# Interface edits in a minibinder against RsfS

The starting design was a helical, 65-residue minibinder modelled against ribosomal silencing factor RsfS from Bacteroidota.

Starting design: SKLDEAKEELKELIERLIEKFKGKKFAKKFLERLLETVKEKSDQMGFDDVELMLSMAAFIVRKNN

Target: MNSHTKVQQRELTTEALNELIIESIQDIKGKNIIKLDMRKLDDAPTDYFIICEGDSNTQVKAIADHIQKRLKREADTFASHVEGDRNALWVCIDYFTTVAHVFHKERRSFYELESLWSDAQVTEYKSL

Backbone model:
Amino acid sequence: MNSHTKVQQRELTTEALNELIIESIQDIKGKNIIKLDMRKLDDAPTDYFIICEGDSNTQVKAIADHIQKRLKREADTFASHVEGDRNALWVCIDYFTTVAHVFHKERRSFYELESLWSDAQVTEYKSL
Amino acid sequence: SKLDEAKEELKELIERLIEKFKGKKFAKKFLERLLETVKEKSDQMGFDDVELMLSMAAFIVRKNN
């Protein structure tokens, strides 16, 4: 049965999606928040990475869970896939045009993943 | 040891994925960084890191299918 009250609004703009992700990270005091704009990179699988870190596995999981809860509640938007959430050392949350990366701080420096895309335009955001 | 076996299996998997995705530069670079990490920082890796890298390999495969 289709419901006329199912408000499947048009997709969020990518800009609005990114803003909500960043706000969600800030709500849980995620740190070292950056956005990589990859739209000009050849063969990139998505338009943006948003990367942040938490001080503990508990905070990493809290940030990742809060992103998902807030996007679902406020924007009716669901991750298409989530990886790494079991051990909460590096969680990838896939929103199609944007992938959020929530690292435990020690694993962010361990993998040095960000250096792979030094050609991307970087925006830094304040922690709260 | 079981951990050493897991690390070897992980390296072999990543090497196969790099070959499979050699025409996808972004995925190849991502996988190469994972492989480099396993090879160069093996002594600092536990089972949690092996599980994490398997998850990240799965992520990049899915993004490129």

The binder's second helix lay along the target's helical surface from Phe110 to Leu116, with binder Phe26 reaching a patch around target Pro45 and Trp117. Its third helix crossed the strands bearing target Trp90 and Cys92, with salt bridges at either end.

All structures and effects described here were computed, not measured by experiment. Each candidate was made from the best design so far, called the reference, and compared with it.

## 1. Positions 30, 49, 52 and 55

In simulations, the candidate combining phenylalanine 30 to isoleucine, aspartate 49 to tryptophan, leucine 52 to methionine and serine 55 to lysine was predicted to bind far less favorably than the reference. It could not be placed reliably on the target. The original residues had touched target Trp90, Trp117 and Glu83 and formed a salt bridge with Arg107, but no single edit could be blamed.

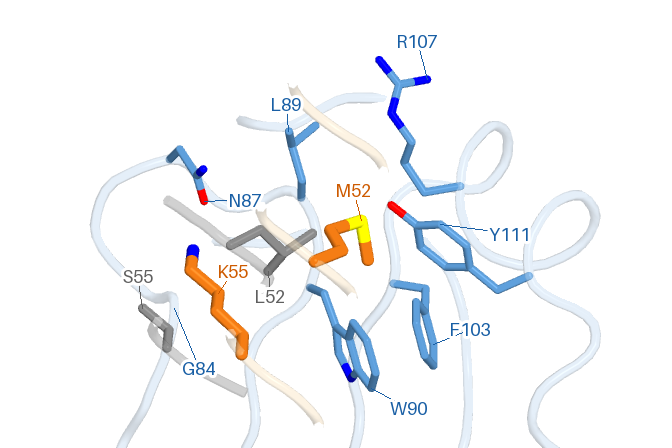
Leucine 52 to methionine and serine 55 to lysine near target Trp90 and Tyr111, with old side chains gray, new ones orange and target residues blue. Dashes in these pictures mark polar contacts in a single prediction; some don't hold up in repeat predictions, and the text doesn't count them.

## 2. Position 53

With methionine 53 to phenylalanine, predicted binding was comparable. Both side chains rested against target Tyr111 from the third helix, so the ring apparently added little.

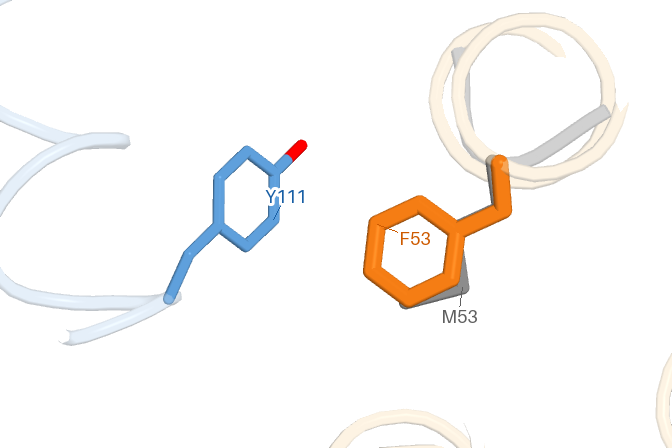
Methionine 53 to phenylalanine beside target Tyr111.

## 3. Position 63

For predicted binding, lysine 63 to arginine was detrimental. Arginine kept the salt bridge to target Asp94 and added a hydrogen bond to the Pro45 backbone, but leaned on Phe96 instead of Asp94. These contacts did not clearly explain the decline.

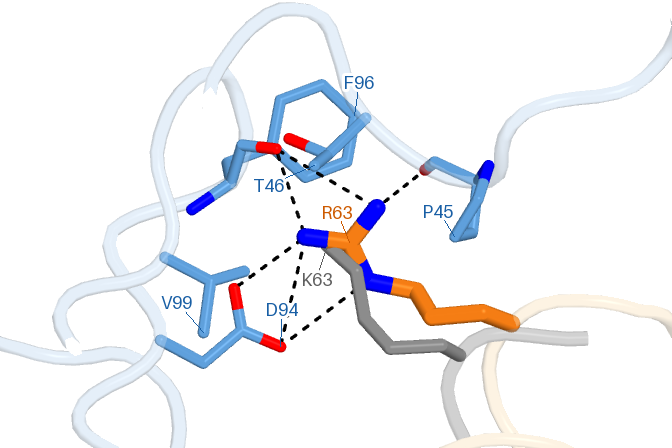
Lysine 63 to arginine near target Pro45, Asp94 and Phe96.

## 4. Position 30

The phenylalanine 30 to arginine candidate was computed to bind far less favorably than the reference. Phenylalanine had nestled among target Trp90, Leu113 and Trp117. Arginine kept only Trp117 of these, reaching instead to target Asp119 and the Leu116 backbone, and the binder shifted. The new polar contacts probably could not replace a ring in this hydrophobic patch.

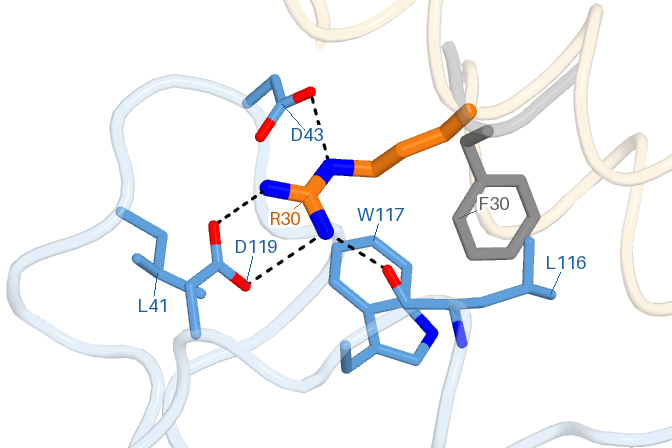
Phenylalanine 30 to arginine near target Trp117 and Asp119, with the old binder laid onto the new pose.

## 5. Position 59

After phenylalanine 59 to leucine, binding was expected to be poorer. The ring had spanned Glu83, Cys92 and Val99 on the target's strands. Leucine reached only Cys92, suggesting that this site needed breadth as well as hydrophobicity.

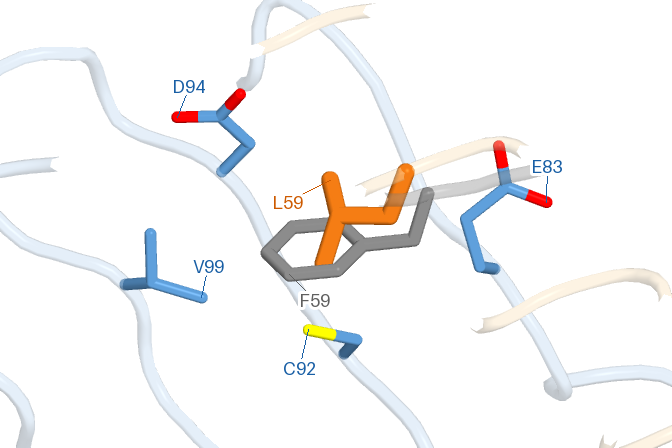
Phenylalanine 59 to leucine near target Glu83, Cys92 and Val99.

## 6. Position 56

Methionine 56 to asparagine was detrimental to modelled binding. Methionine had stretched across target Glu83, Trp90 and Cys92, whereas asparagine met only Trp90. The short, polar amide probably covered this surface less well.

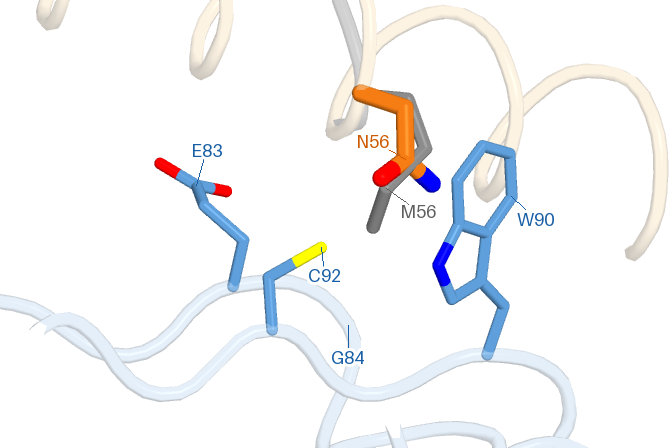
Methionine 56 to asparagine near target Glu83, Trp90 and Cys92.

## 7. Position 53

In simulations, methionine 53 to tryptophan made predicted binding far less favorable. Tryptophan stayed against target Tyr111 and added a hydrogen bond to it, but binder Leu34 lost touch with that tyrosine, and binder Lys63 lost its bond to the target's Phe96 backbone. Phenylalanine had also cost the Leu34 contact, without penalty, so tryptophan's greater bulk was a likelier cause.

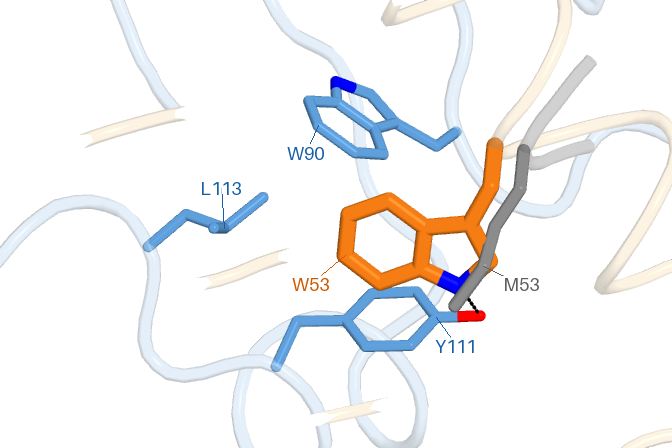
Methionine 53 to tryptophan near target Trp90, Tyr111 and Leu113.

## 8. Position 52

With leucine 52 to tyrosine, predicted binding was poorer. Leucine had sat against target Trp90 and Tyr111, while tyrosine lay against Leu89 in a target loop, perhaps because it did not fit the original space. Binder Arg33 also lost hydrogen bonds, though it gained a salt bridge.

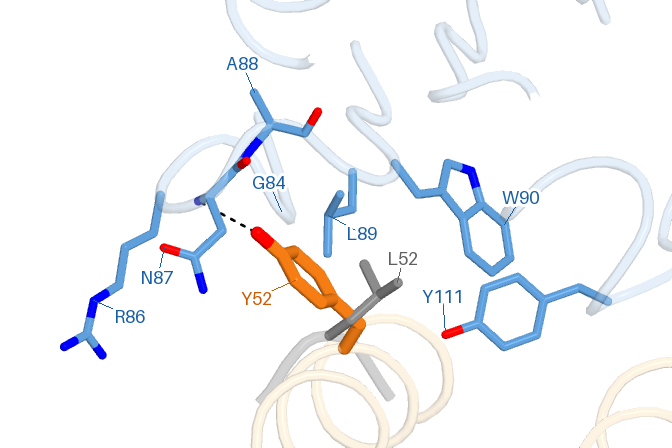
Leucine 52 to tyrosine near target Leu89, Trp90 and Tyr111.

## 9. Positions 25, 26, 59 and 63

Together, lysine 25 to leucine, phenylalanine 26 to histidine, phenylalanine 59 to tyrosine and lysine 63 to methionine were neutral for predicted binding. Binder His26 lost target Met38, Phe49 and Trp117, and binder Met63 gave up the salt bridge to target Asp94. Binder Tyr59 gained contact with target His81 and a hydrogen bond to Asp94, possibly offsetting those losses.

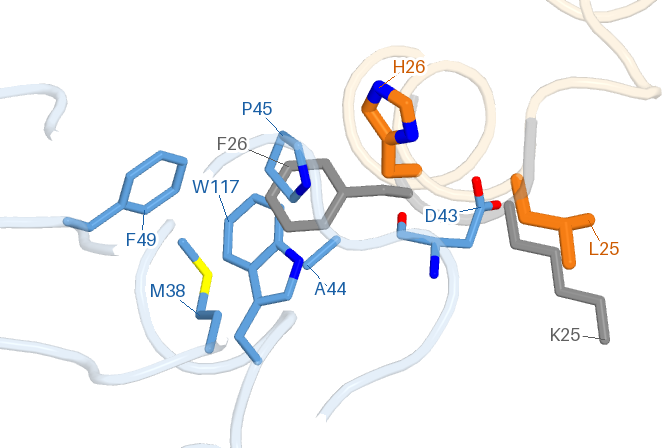
Phenylalanine 26 to histidine and lysine 25 to leucine near target Asp43, Pro45 and Trp117.

## 10. Position 25

In simulations, the lysine 25 to arginine candidate was predicted to bind more favorably, and it became the reference. Both residues made the same backbone hydrogen bond with Asp43 in a target loop, so the contacts left the gain unexplained.

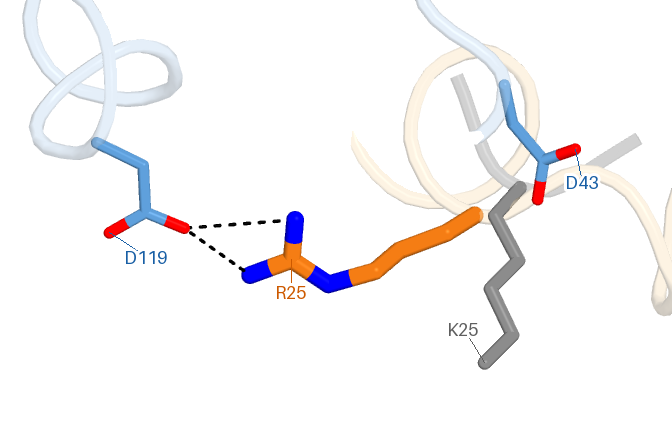
Lysine 25 to arginine near target Asp43 and Asp119.

## 11. Position 52

After leucine 52 to threonine, binding was expected to be better, and the edit was carried forward. Threonine kept target Trp90 and released Tyr111, while binder Asp48 settled against target Asn87. A smaller residue may have let the helix sit more snugly beside this loop, consistent with tyrosine's poorer showing.

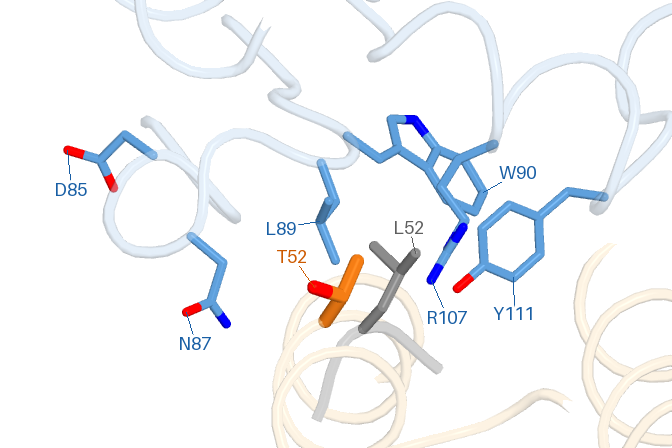
Leucine 52 to threonine near target Asn87, Trp90 and Tyr111.

## 12. Positions 26, 49, 59 and 62

Combining phenylalanine 26 to leucine, aspartate 49 to serine, phenylalanine 59 to tyrosine and arginine 62 to lysine was strongly detrimental to predicted binding. Binder Leu26 fell short of target Met38, Phe49 and Trp117. Binder Ser49 lost the salt bridge to target Arg107, although neighboring Asp48 took it up. The wider reach of binder Tyr59 apparently did not compensate, but individual effects could not be separated.

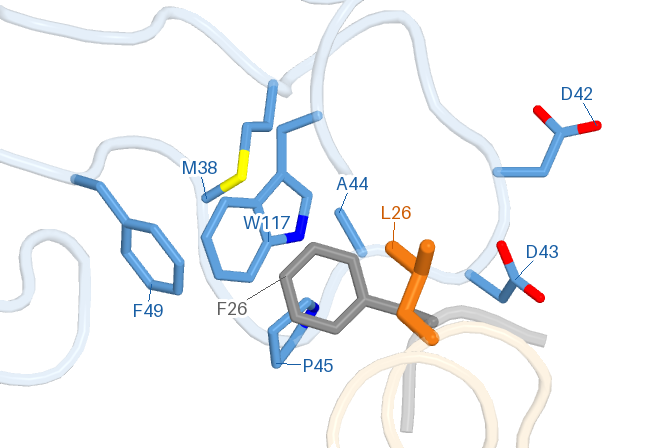
Phenylalanine 26 to leucine near target Met38, Phe49 and Trp117.

## 13. Positions 4, 25, 37 and 55

The candidate with aspartate 4 to glutamate, arginine 25 to lysine, threonine 37 to valine and serine 55 to asparagine was predicted to bind more favorably, and it became the reference. Valine met target Phe110 and Tyr111 as threonine had, and a methyl in place of a hydroxyl plausibly suited those rings. Binder Asn55 only grazed target Glu83 and Gly84, binder Glu4 made no lasting contact, and the restored lysine kept the backbone bond. No edit could be credited alone.

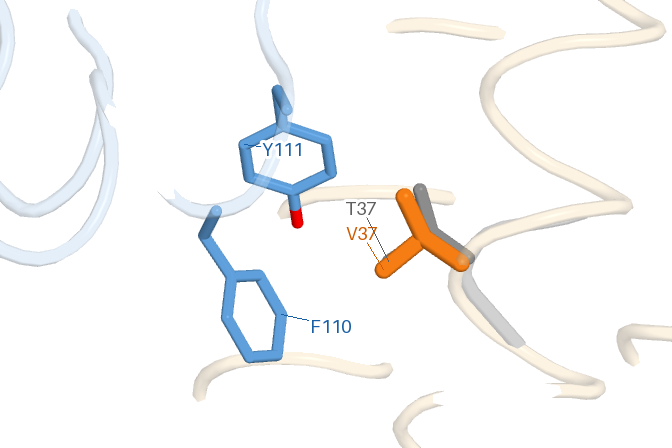
Threonine 37 to valine beside target Phe110 and Tyr111.

## 14. Positions 34, 41, 48 and 52

With leucine 34 to lysine, lysine 41 to tyrosine, aspartate 48 to glutamate and threonine 52 to lysine, predicted binding was far poorer. No dependable arrangement of the complex emerged. Binder Leu34 and Thr52 had both adjoined target Trp90, so burying charges there was one possible cause.

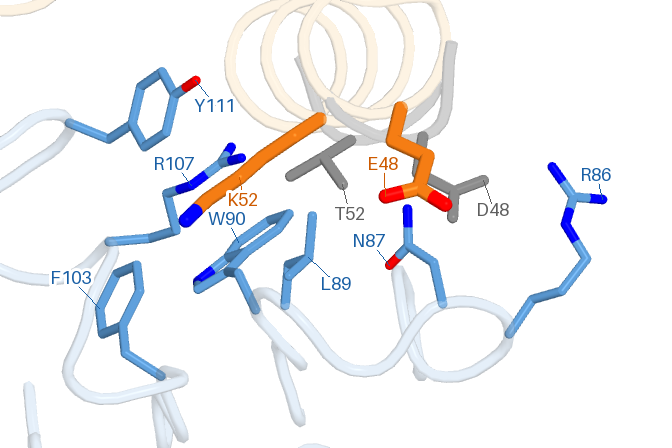
Threonine 52 to lysine and aspartate 48 to glutamate near target Arg86, Asn87 and Trp90.

## 15. Position 25

For modelled binding, lysine 25 to tyrosine was neutral. The backbone hydrogen bond to target Asp43 persisted, as it had with leucine and arginine, so it seemed to need no particular side chain.

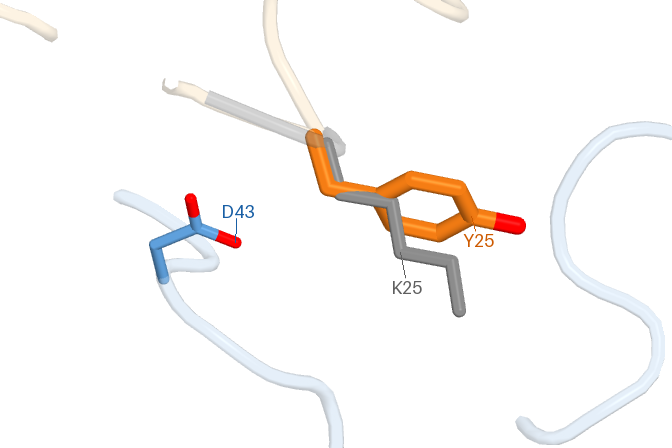
Lysine 25 to tyrosine beside target Asp43.

## 16. Positions 26, 33, 44 and 49

In simulations, phenylalanine 26 to histidine, arginine 33 to leucine, glutamine 44 to histidine and aspartate 49 to leucine together made predicted binding far less favorable. Binder His26 covered less of its hydrophobic patch. The leucines still touched the target, but could supply neither arginine's hydrogen bonds to the backbone of target Tyr111 and Glu112 nor aspartate's salt bridge to Arg107. Any of these losses may have contributed.

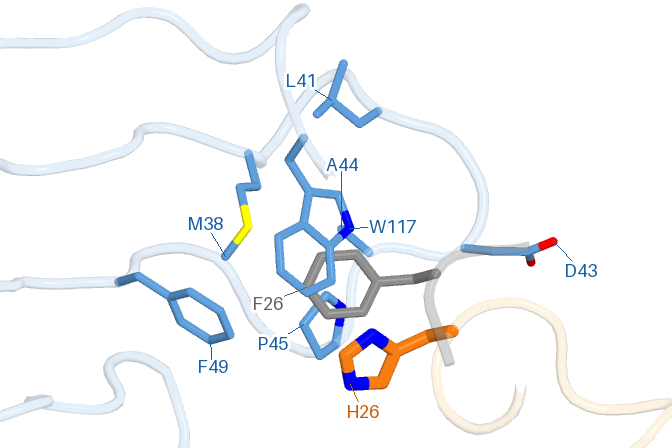
Phenylalanine 26 to histidine near target Met38, Pro45 and Trp117.

## 17. Position 24

After lysine 24 to asparagine, binding was expected to be comparable. This binder loop residue made fuller contact with target Asp43, and binder Lys25 gained a salt bridge to target Asp42. Losses elsewhere, including binder Phe30's contact with target Trp90, may have cancelled those gains.

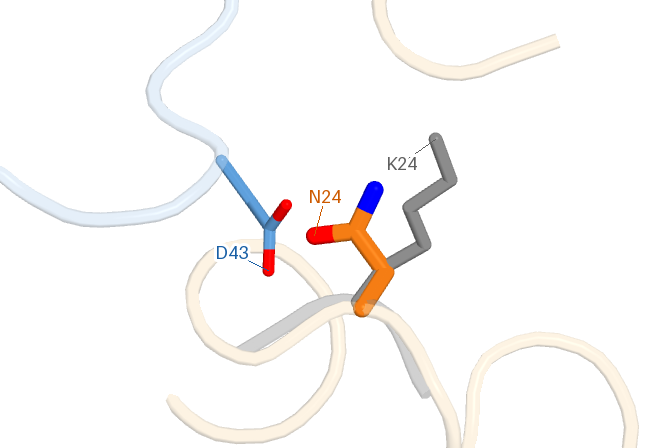
Lysine 24 to asparagine beside target Asp43.

## 18. Position 26

Phenylalanine 26 to methionine was detrimental to predicted binding. Methionine retained target Asp43, Ala44 and Trp117 but lost Met38, Leu41, Pro45 and Phe49. A slender chain apparently filled this site less well than the ring.

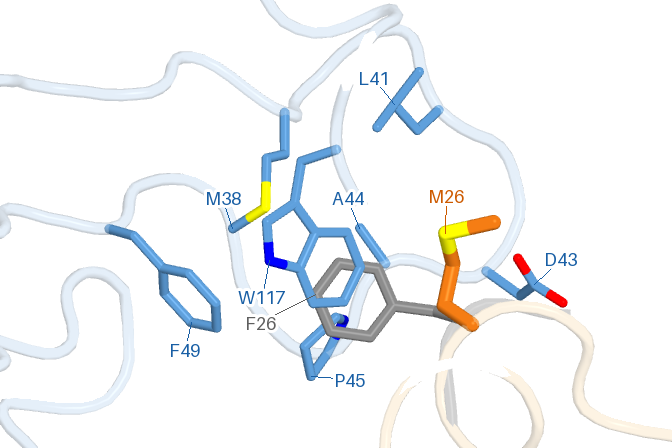
Phenylalanine 26 to methionine near target Met38, Phe49 and Trp117.

## The overall best design

Candidate 13 ranked highest, with a confidently modelled interface and far better predicted binding than the start. It carried aspartate 4 to glutamate, threonine 37 to valine, leucine 52 to threonine and serine 55 to asparagine.

Final design: SKLEEAKEELKELIERLIEKFKGKKFAKKFLERLLEVVKEKSDQMGFDDVETMLNMAAFIVRKNN

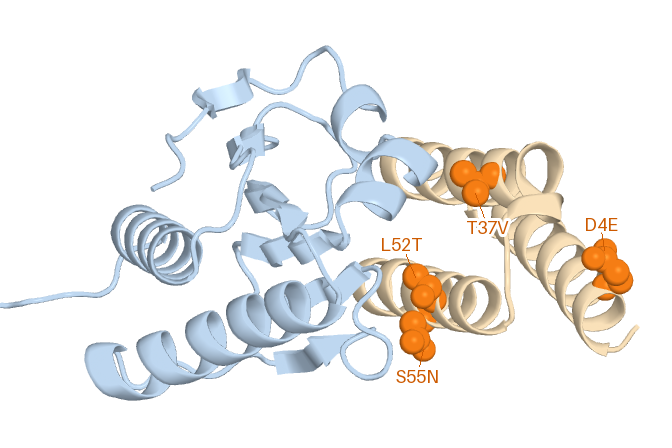
The final complex, with the target pale blue, the binder pale orange and side chains that differ from the start as orange spheres.

## What RsfS wanted from a binder

The predictions favored a broad hydrophobic face: phenylalanines at binder positions 26 and 30 around target Trp117, with methionine at 56 and an aromatic ring at 59 over the target's strands. They preferred small threonine at 52 and lysine over arginine at 63. Position 25 tolerated variety, with arginine ahead of lysine when changed alone. Valine at 37, hydrogen-bonding arginine at 33 and acidic aspartate at 49 had support only from combined edits.

The predictions disfavored arginine at binder position 30, tyrosine at 52, tryptophan at 53 and single edits that reduced coverage at 26, 56 or 59. An added hydrogen bond or salt bridge did not reliably make up for disturbed packing.